# Reshaping a nanobody against a fly kinase

An isoleucine stands out from a loop on the target, with tyrosines from the starting nanobody resting against it. The target is mitogen-activated protein kinase kinase kinase 7-like isoform X1 from Drosophila innubila.

Target sequence: MILDRIYKTEYTAPEVLVESKYTEKSDVYSFGIILWEVMSRKKPFSEMSLLEIMDKVQKGIRPDLNDANIFKNTNPIKDFNTKCWHSDPQKRPTMKNLILSLGNMLLSA

Starting nanobody: QVQLQESGGGLVQAGGSLRLSCAASGSISSNNYMTWYRQAPGKQREWVATMDSYGVPTYASSVEGRFTLSRDNAKNTVYLQMNSLKPEDTAVYYCNLYQGNKDYWGQGTQVTVSS

The predicted pose of the binder on its target:
Amino acid sequence: MILDRIYKTEYTAPEVLVESKYTEKSDVYSFGIILWEVMSRKKPFSEMSLLEIMDKVQKGIRPDLNDANIFKNTNPIKDFNTKCWHSDPQKRPTMKNLILSLGNMLLSA
Amino acid sequence: QVQLQESGGGLVQAGGSLRLSCAASGSISSNNYMTWYRQAPGKQREWVATMDSYGVPTYASSVEGRFTLSRDNAKNTVYLQMNSLKPEDTAVYYCNLYQGNKDYWGQGTQVTVSS
């Protein structure tokens, strides 16, 4: 799975960075960062050190969704992205729901 | 450019409540973070809670369950409802706006919790 290959701090969920709590929901977080990268064509947190990333991410700071404006009027994708990288893992979609939601958005485009 | 105005600080007995406000004005980006920090005398500034532009709060563990952060987008204002206050919550509380990789700071408001 693409999410099994993410080992870098920029893509790592806050609960993994702080508490090493690896779950399906931490993979959903990583997908949220990857989705942003695809949509923005930018590297997440490129100007930050590892320590800065760890500090900002645990405080709820995320990549700028205004940079992810490749497709004009992409609010549904931005809302989905926000849910994927939510600070509370329980508020993130399950991997199953992530796949279904992404598929529906791609088919309706 | 960006101005932050804190209010709502004061003196309260332990177990009591206060509500802090921070109003932001000027050139406010649609993607911003409004954060409360606090600093007690002789201590380092401590992060308390952050509100993103989508209305999602994140809290430091020391205040989770006791403090609630909310946002009024029409007024560019965040509110920190502080319940079950303890003497160790005594500090100057600072509002921060983070946007465009820059921090903007308010003047601070004093909160004193007496035993």

Every structure and binding verdict here is a prediction drawn from a modeled interface, with nothing measured. Numbering is sequential along each chain. All substitutions are in the binder, and each variant is built on the template, the best design so far.

## S30Y and N31L

In the binder's CDR1 loop, S30 hydrogen-bonds to target N66, while N31 lies against target D64 and hydrogen-bonds to it. Do S30Y and N31L weaken or strengthen the grip?

Prediction: They weaken it greatly.

No reliable pose emerges. Leucine's side chain cannot hydrogen-bond and tyrosine is much bulkier than serine, so either may suit this polar patch poorly.

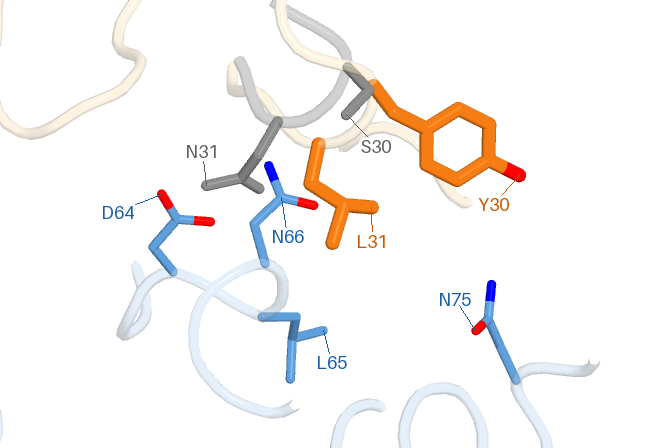
S30Y and N31L near target D64, L65, N66 and N75, with old side chains gray, new ones orange and target residues blue. In every panel, a dashed line is a polar contact in that particular model; the discussion ignores those that don't recur across predictions.

## N31S, Y54G and T58S

Binder N31 bonds to target D64. In CDR2, Y54 rests on target L65 and T82, while T58 leans on target K59 and hydrogen-bonds to target S87. Which binds more tightly, the template or the variant with N31S, Y54G and T58S?

Prediction: The template, by far.

The variant's placement is uncertain. All these side chains shrink, and losing the aromatic ring is a plausible cost, though its share cannot be separated.

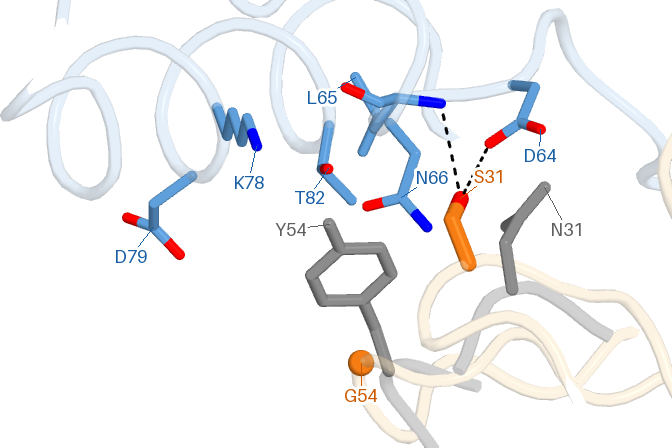
N31S and Y54G with target D64, L65, N66, K78, D79 and T82.

## S30Y and V56S

Binder S30 bonds to target N66, and binder V56 sits against target H86. Would S30Y and V56S make the binder better?

Prediction: Probably not; it looks worse.

Y30 only grazes target N66, while S56 gains a hydrogen bond to target H86. That bond apparently fails to repay the loss of the old serine's bond and the valine's nonpolar contact.

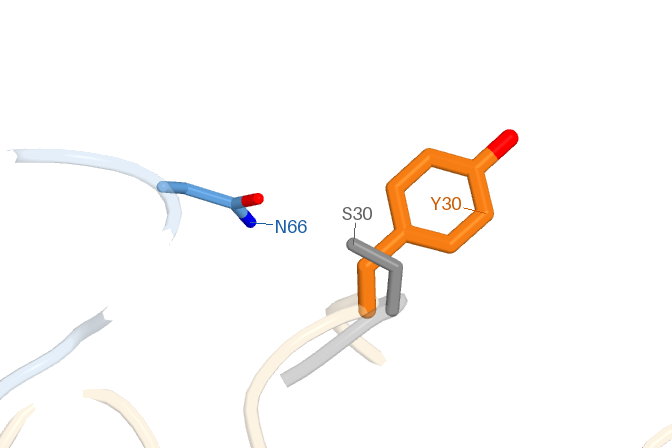
S30Y beside target N66.

## T58Q

Binder T58 touches target K59 and bonds to target S87. What's the binding verdict on T58Q?

Prediction: Unfavorable, with weaker binding.

The new contacts cannot be read with confidence. Glutamine is still polar, so its extra length and flexibility may be the difficulty.

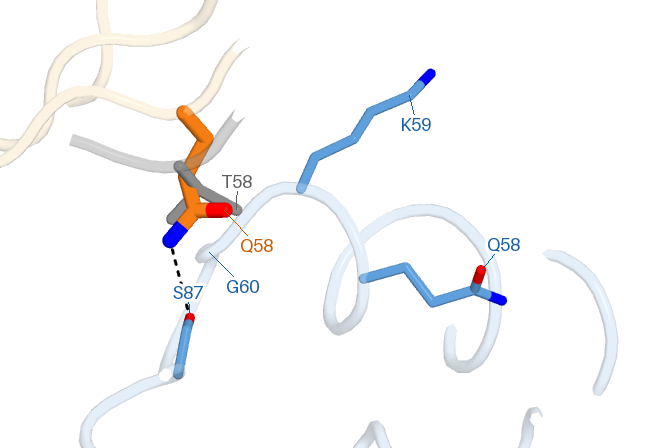
Binder T58Q with target Q58, K59, G60 and S87.

## N31S, Y33V and T58S

Binder Y33, in CDR1, lies on target I61 and hydrogen-bonds to the backbone of target R62. Binder N31 meets target D64, and binder T58 meets target K59 and S87. Do N31S, Y33V and T58S loosen or tighten the hold?

Prediction: They loosen it sharply.

The model settles on no dependable arrangement. Valine has neither tyrosine's reach nor its hydroxyl, a likely handicap, although the serines may contribute.

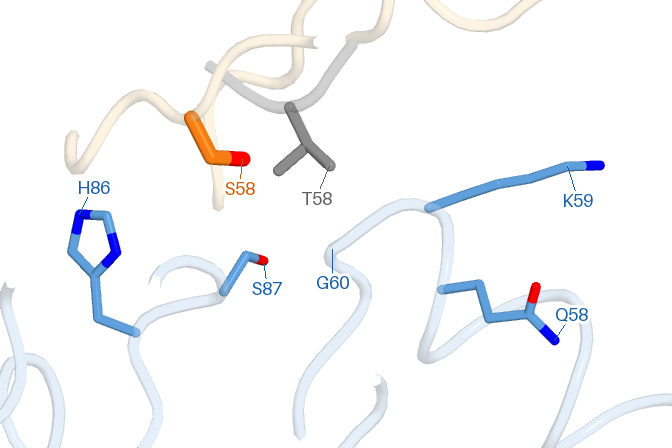
T58S with target Q58, K59, G60, H86 and S87.

## Y54S and T58W

Binder Y54 covers target L65 and T82, and binder T58 sits by target K59 and S87. Compare the variant carrying Y54S and T58W with the template: which binds more tightly?

Prediction: The template does, by a wide margin.

Without a trustworthy pose, we can only suspect that serine leaves a gap or that tryptophan crowds a spot suited to something smaller.

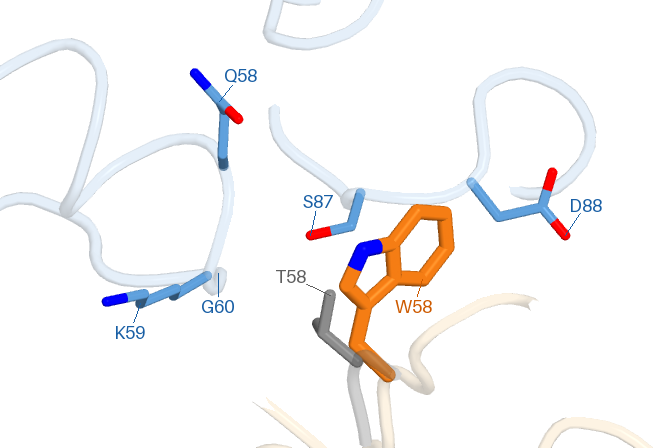
T58W with target Q58, K59, G60, S87 and D88.

## Y54K, T58S and Y98F

In CDR3, binder Y98 presses against target K56 and I61. Binder Y54 meets target L65 and T82, and binder T58 meets target K59 and S87. Would Y54K, T58S and Y98F improve matters?

Prediction: Probably not; the variant looks far worse.

Its contacts remain unresolved. Lysine puts a charge where a ring meets leucine, which may hurt, but the subtler substitutions cannot be cleared.

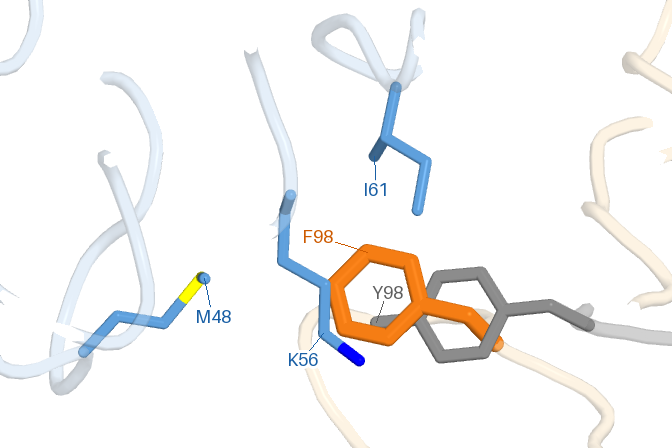
Y98F with target M48, K56 and I61.

## T58N

The template is still the starting design, with T58 against target K59 and bonded to target S87. What's the verdict on T58N?

Prediction: Favorable, with stronger binding.

N58 keeps the contact with target K59 but shows no bond to S87 here, so the contacts do not explain the gain. Since glutamine fares worse, a compact amide may simply fit better. T58N is carried forward.

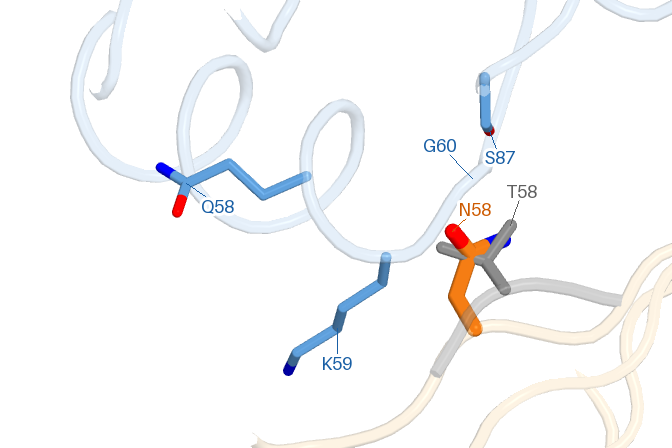
T58N with target Q58, K59, G60 and S87.

## Y33E, Y54V and Y98F

Binder Y33 touches target I61 and R62, Y54 touches target L65 and T82, and Y98 touches target K56 and I61. Do Y33E, Y54V and Y98F weaken or strengthen the grip?

Prediction: They weaken it severely.

No convincing pose is found. Removing rings from nonpolar surfaces, while bringing a carboxylate toward isoleucine, probably sacrifices much of the packing.

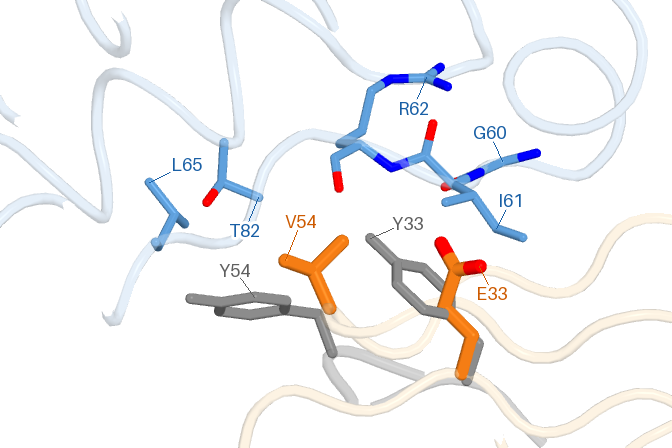
Y33E and Y54V, laid onto the template's pose, with target G60, I61, R62, L65 and T82.

## T50N

Binder T50, in CDR2, only brushes target K59. Which binds more tightly, the T50N variant or the template?

Prediction: The template, by a long way.

The variant cannot be placed reliably, and so faint a contact does not explain the loss. Perhaps the branched threonine supports the shape of the binding face.

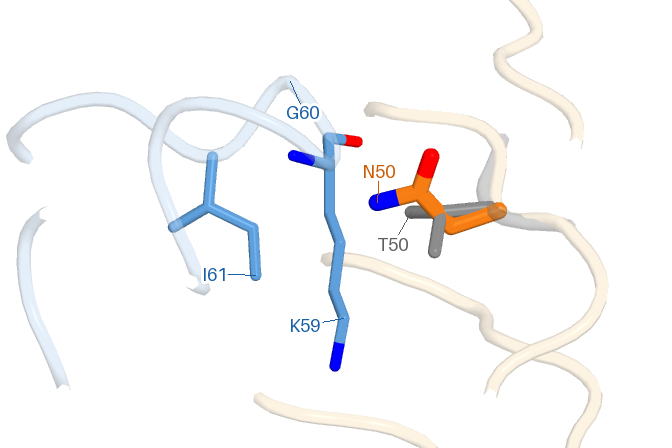
T50N, laid onto the template's pose, with target K59, G60 and I61.

## S29K, N31H and G100R

Binder S29 grazes target N66, N31 bonds to target D64, and G100 in CDR3 has no lasting contact. Would S29K, N31H and G100R make the binder better?

Prediction: Probably, yes.

R100 forms salt bridges with target D64 and D67 and lies against target N66. H31 rests on target D64 and L65, hydrogen-bonds to the L65 backbone, and bonds through its own backbone to N66. K29 still hardly reaches the target. Pairing arginine with the acidic patch is an attractive explanation, but no variant isolates it. All three substitutions join the template.

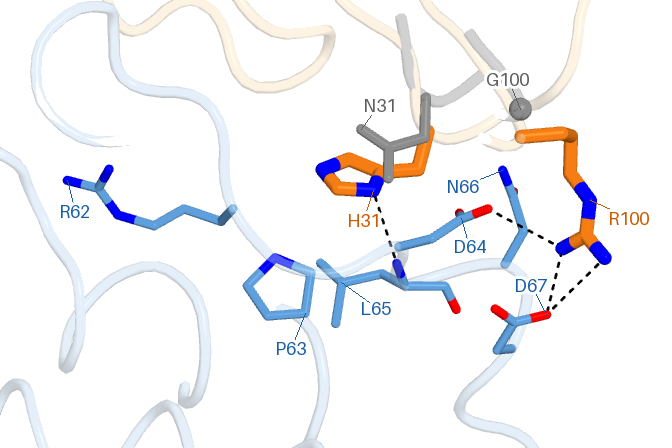
N31H and G100R with target R62, P63, D64, L65, N66 and D67.

## S30A, T50V and Y98Q

Binder S30 bonds to target N66, T50 skims target K59, and Y98 leans on target K56 and I61. What's the binding verdict on S30A, T50V and Y98Q?

Prediction: Unfavorable, with much weaker binding.

The pose is too uncertain to inspect. The missing serine hydroxyl, the lost ring and the disturbance at position 50 are all candidate causes.

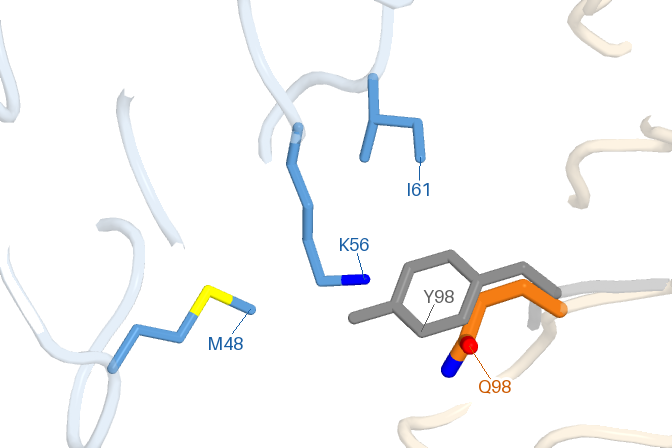
Y98Q, laid onto the template's pose, with target M48, K56 and I61.

## Y33G and Y54F

Binder Y33 engages target I61 and the R62 backbone, while binder Y54 covers target L65 and T82. Do Y33G and Y54F loosen or tighten the hold?

Prediction: They loosen it greatly.

No firm contacts can be assigned. Glycine removes a whole side chain whereas phenylalanine removes only a hydroxyl, making Y33G the likelier, though unproven, cause.

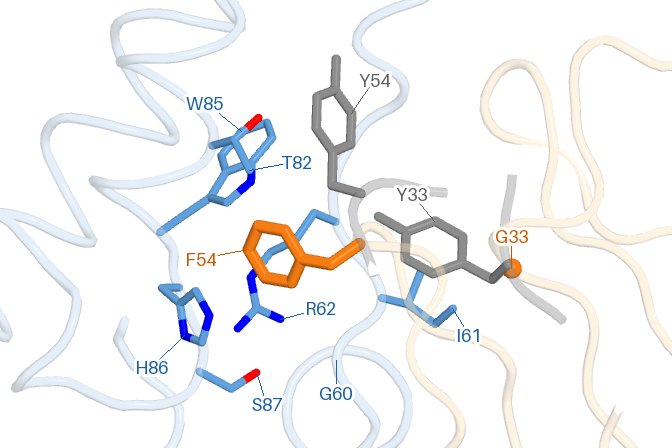
Y33G and Y54F with target G60, I61, R62, T82, W85, H86 and S87.

## H31D and Y54W

Binder H31 contacts target D64, L65 and N66, and binder Y54 rests on target L65 and T82. Which binds more tightly, the template or the variant with H31D and Y54W?

Prediction: The variant.

W54 keeps the packing and adds a hydrogen bond to target D79, for which the indole NH is a natural donor. D31 retains the contact with target L65 and the backbone-mediated bonds to L65 and N66, but sits near the like charge of D64. The tryptophan may outweigh that repulsion, or binder R100 may soften it. Both substitutions are carried forward.

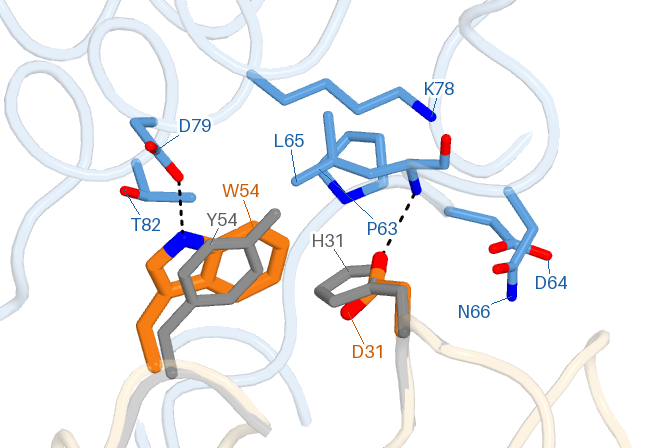
H31D and Y54W with target D64, L65, N66, D79 and T82.

## K29S and D31N

Binder K29 scarcely meets target N66, and binder D31 bonds to target L65 and N66 while lying close to D64. Would K29S and D31N, which restore the starting residues, make the binder better?

Prediction: Probably not; it looks worse.

S29 hydrogen-bonds to target N66, and N31 touches and bonds to target D64. However, position 31 gives up its bonds to target L65 and N66. Elsewhere, binder W54 loses its bond to target D79, and binder R100 loses its salt bridge to target D64, though it also escapes the like charge of target K42. The local gains seem to come at the expense of the wider network.

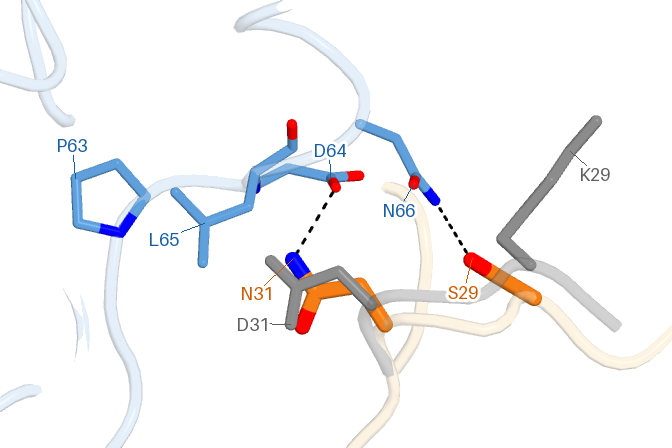
K29S and D31N with target P63, D64, L65 and N66.

## D31N, Y33E and N101D

Binder D31 bonds to target L65 and N66, Y33 engages target I61 and R62, and N101 in CDR3 lightly touches target M48. What's the verdict on D31N, Y33E and N101D?

Prediction: Unfavorable, with far weaker binding.

No credible pose appears. Every variant lacking Y33 fares very poorly, which suggests its ring and hydroxyl matter, although it is never changed alone.

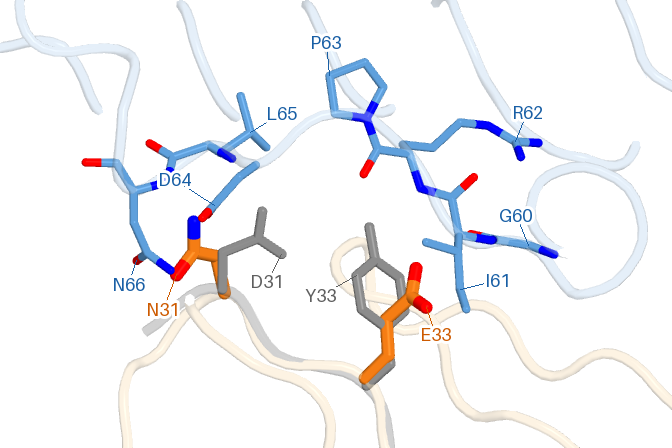
D31N and Y33E, laid onto the template's pose, with target G60 through N66.

## The resulting design

The best design overall is the variant that introduces H31D and Y54W. Relative to the start it carries S29K, N31D, Y54W, T58N and G100R, and it is predicted to bind far better. Its interface is modeled with confidence and includes a hydrogen bond from binder N58 to target S87.

Final sequence: QVQLQESGGGLVQAGGSLRLSCAASGSIKSDNYMTWYRQAPGKQREWVATMDSWGVPNYASSVEGRFTLSRDNAKNTVYLQMNSLKPEDTAVYYCNLYQRNKDYWGQGTQVTVSS

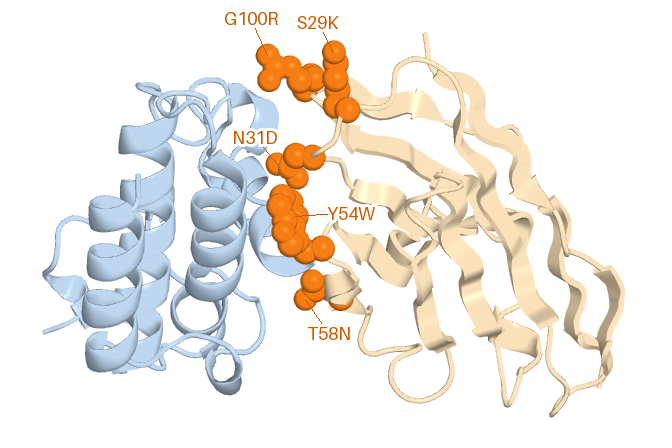
The whole final complex, with the target pale blue, the binder pale orange and side chains that differ from the start as orange spheres.

## What does this target want from a binder?

The predictions favor aromatic side chains on the target's nonpolar patches. Binder Y33 and Y98 share target I61, with Y33 also bonding to the R62 backbone. Binder W54 covers target L65 and T82 and reaches D79. Framework W47 against target K59 and binder V56 against target H86 complete the packing.

Around these, the predictions favor arginine at binder position 100 facing target D64 and D67, serine at 30 for target N66, and a polar residue at 31 that bonds to the target's L65 backbone. Asparagine at binder position 58 is the only gain traced to a single substitution.

The modeled results argue against glutamine at 58 and asparagine at 50, each tested alone. From combined substitutions, they also discourage bulk at 30, removing the rings at 33, 54 or 98, and relieving a local charge repulsion at the cost of neighboring bonds.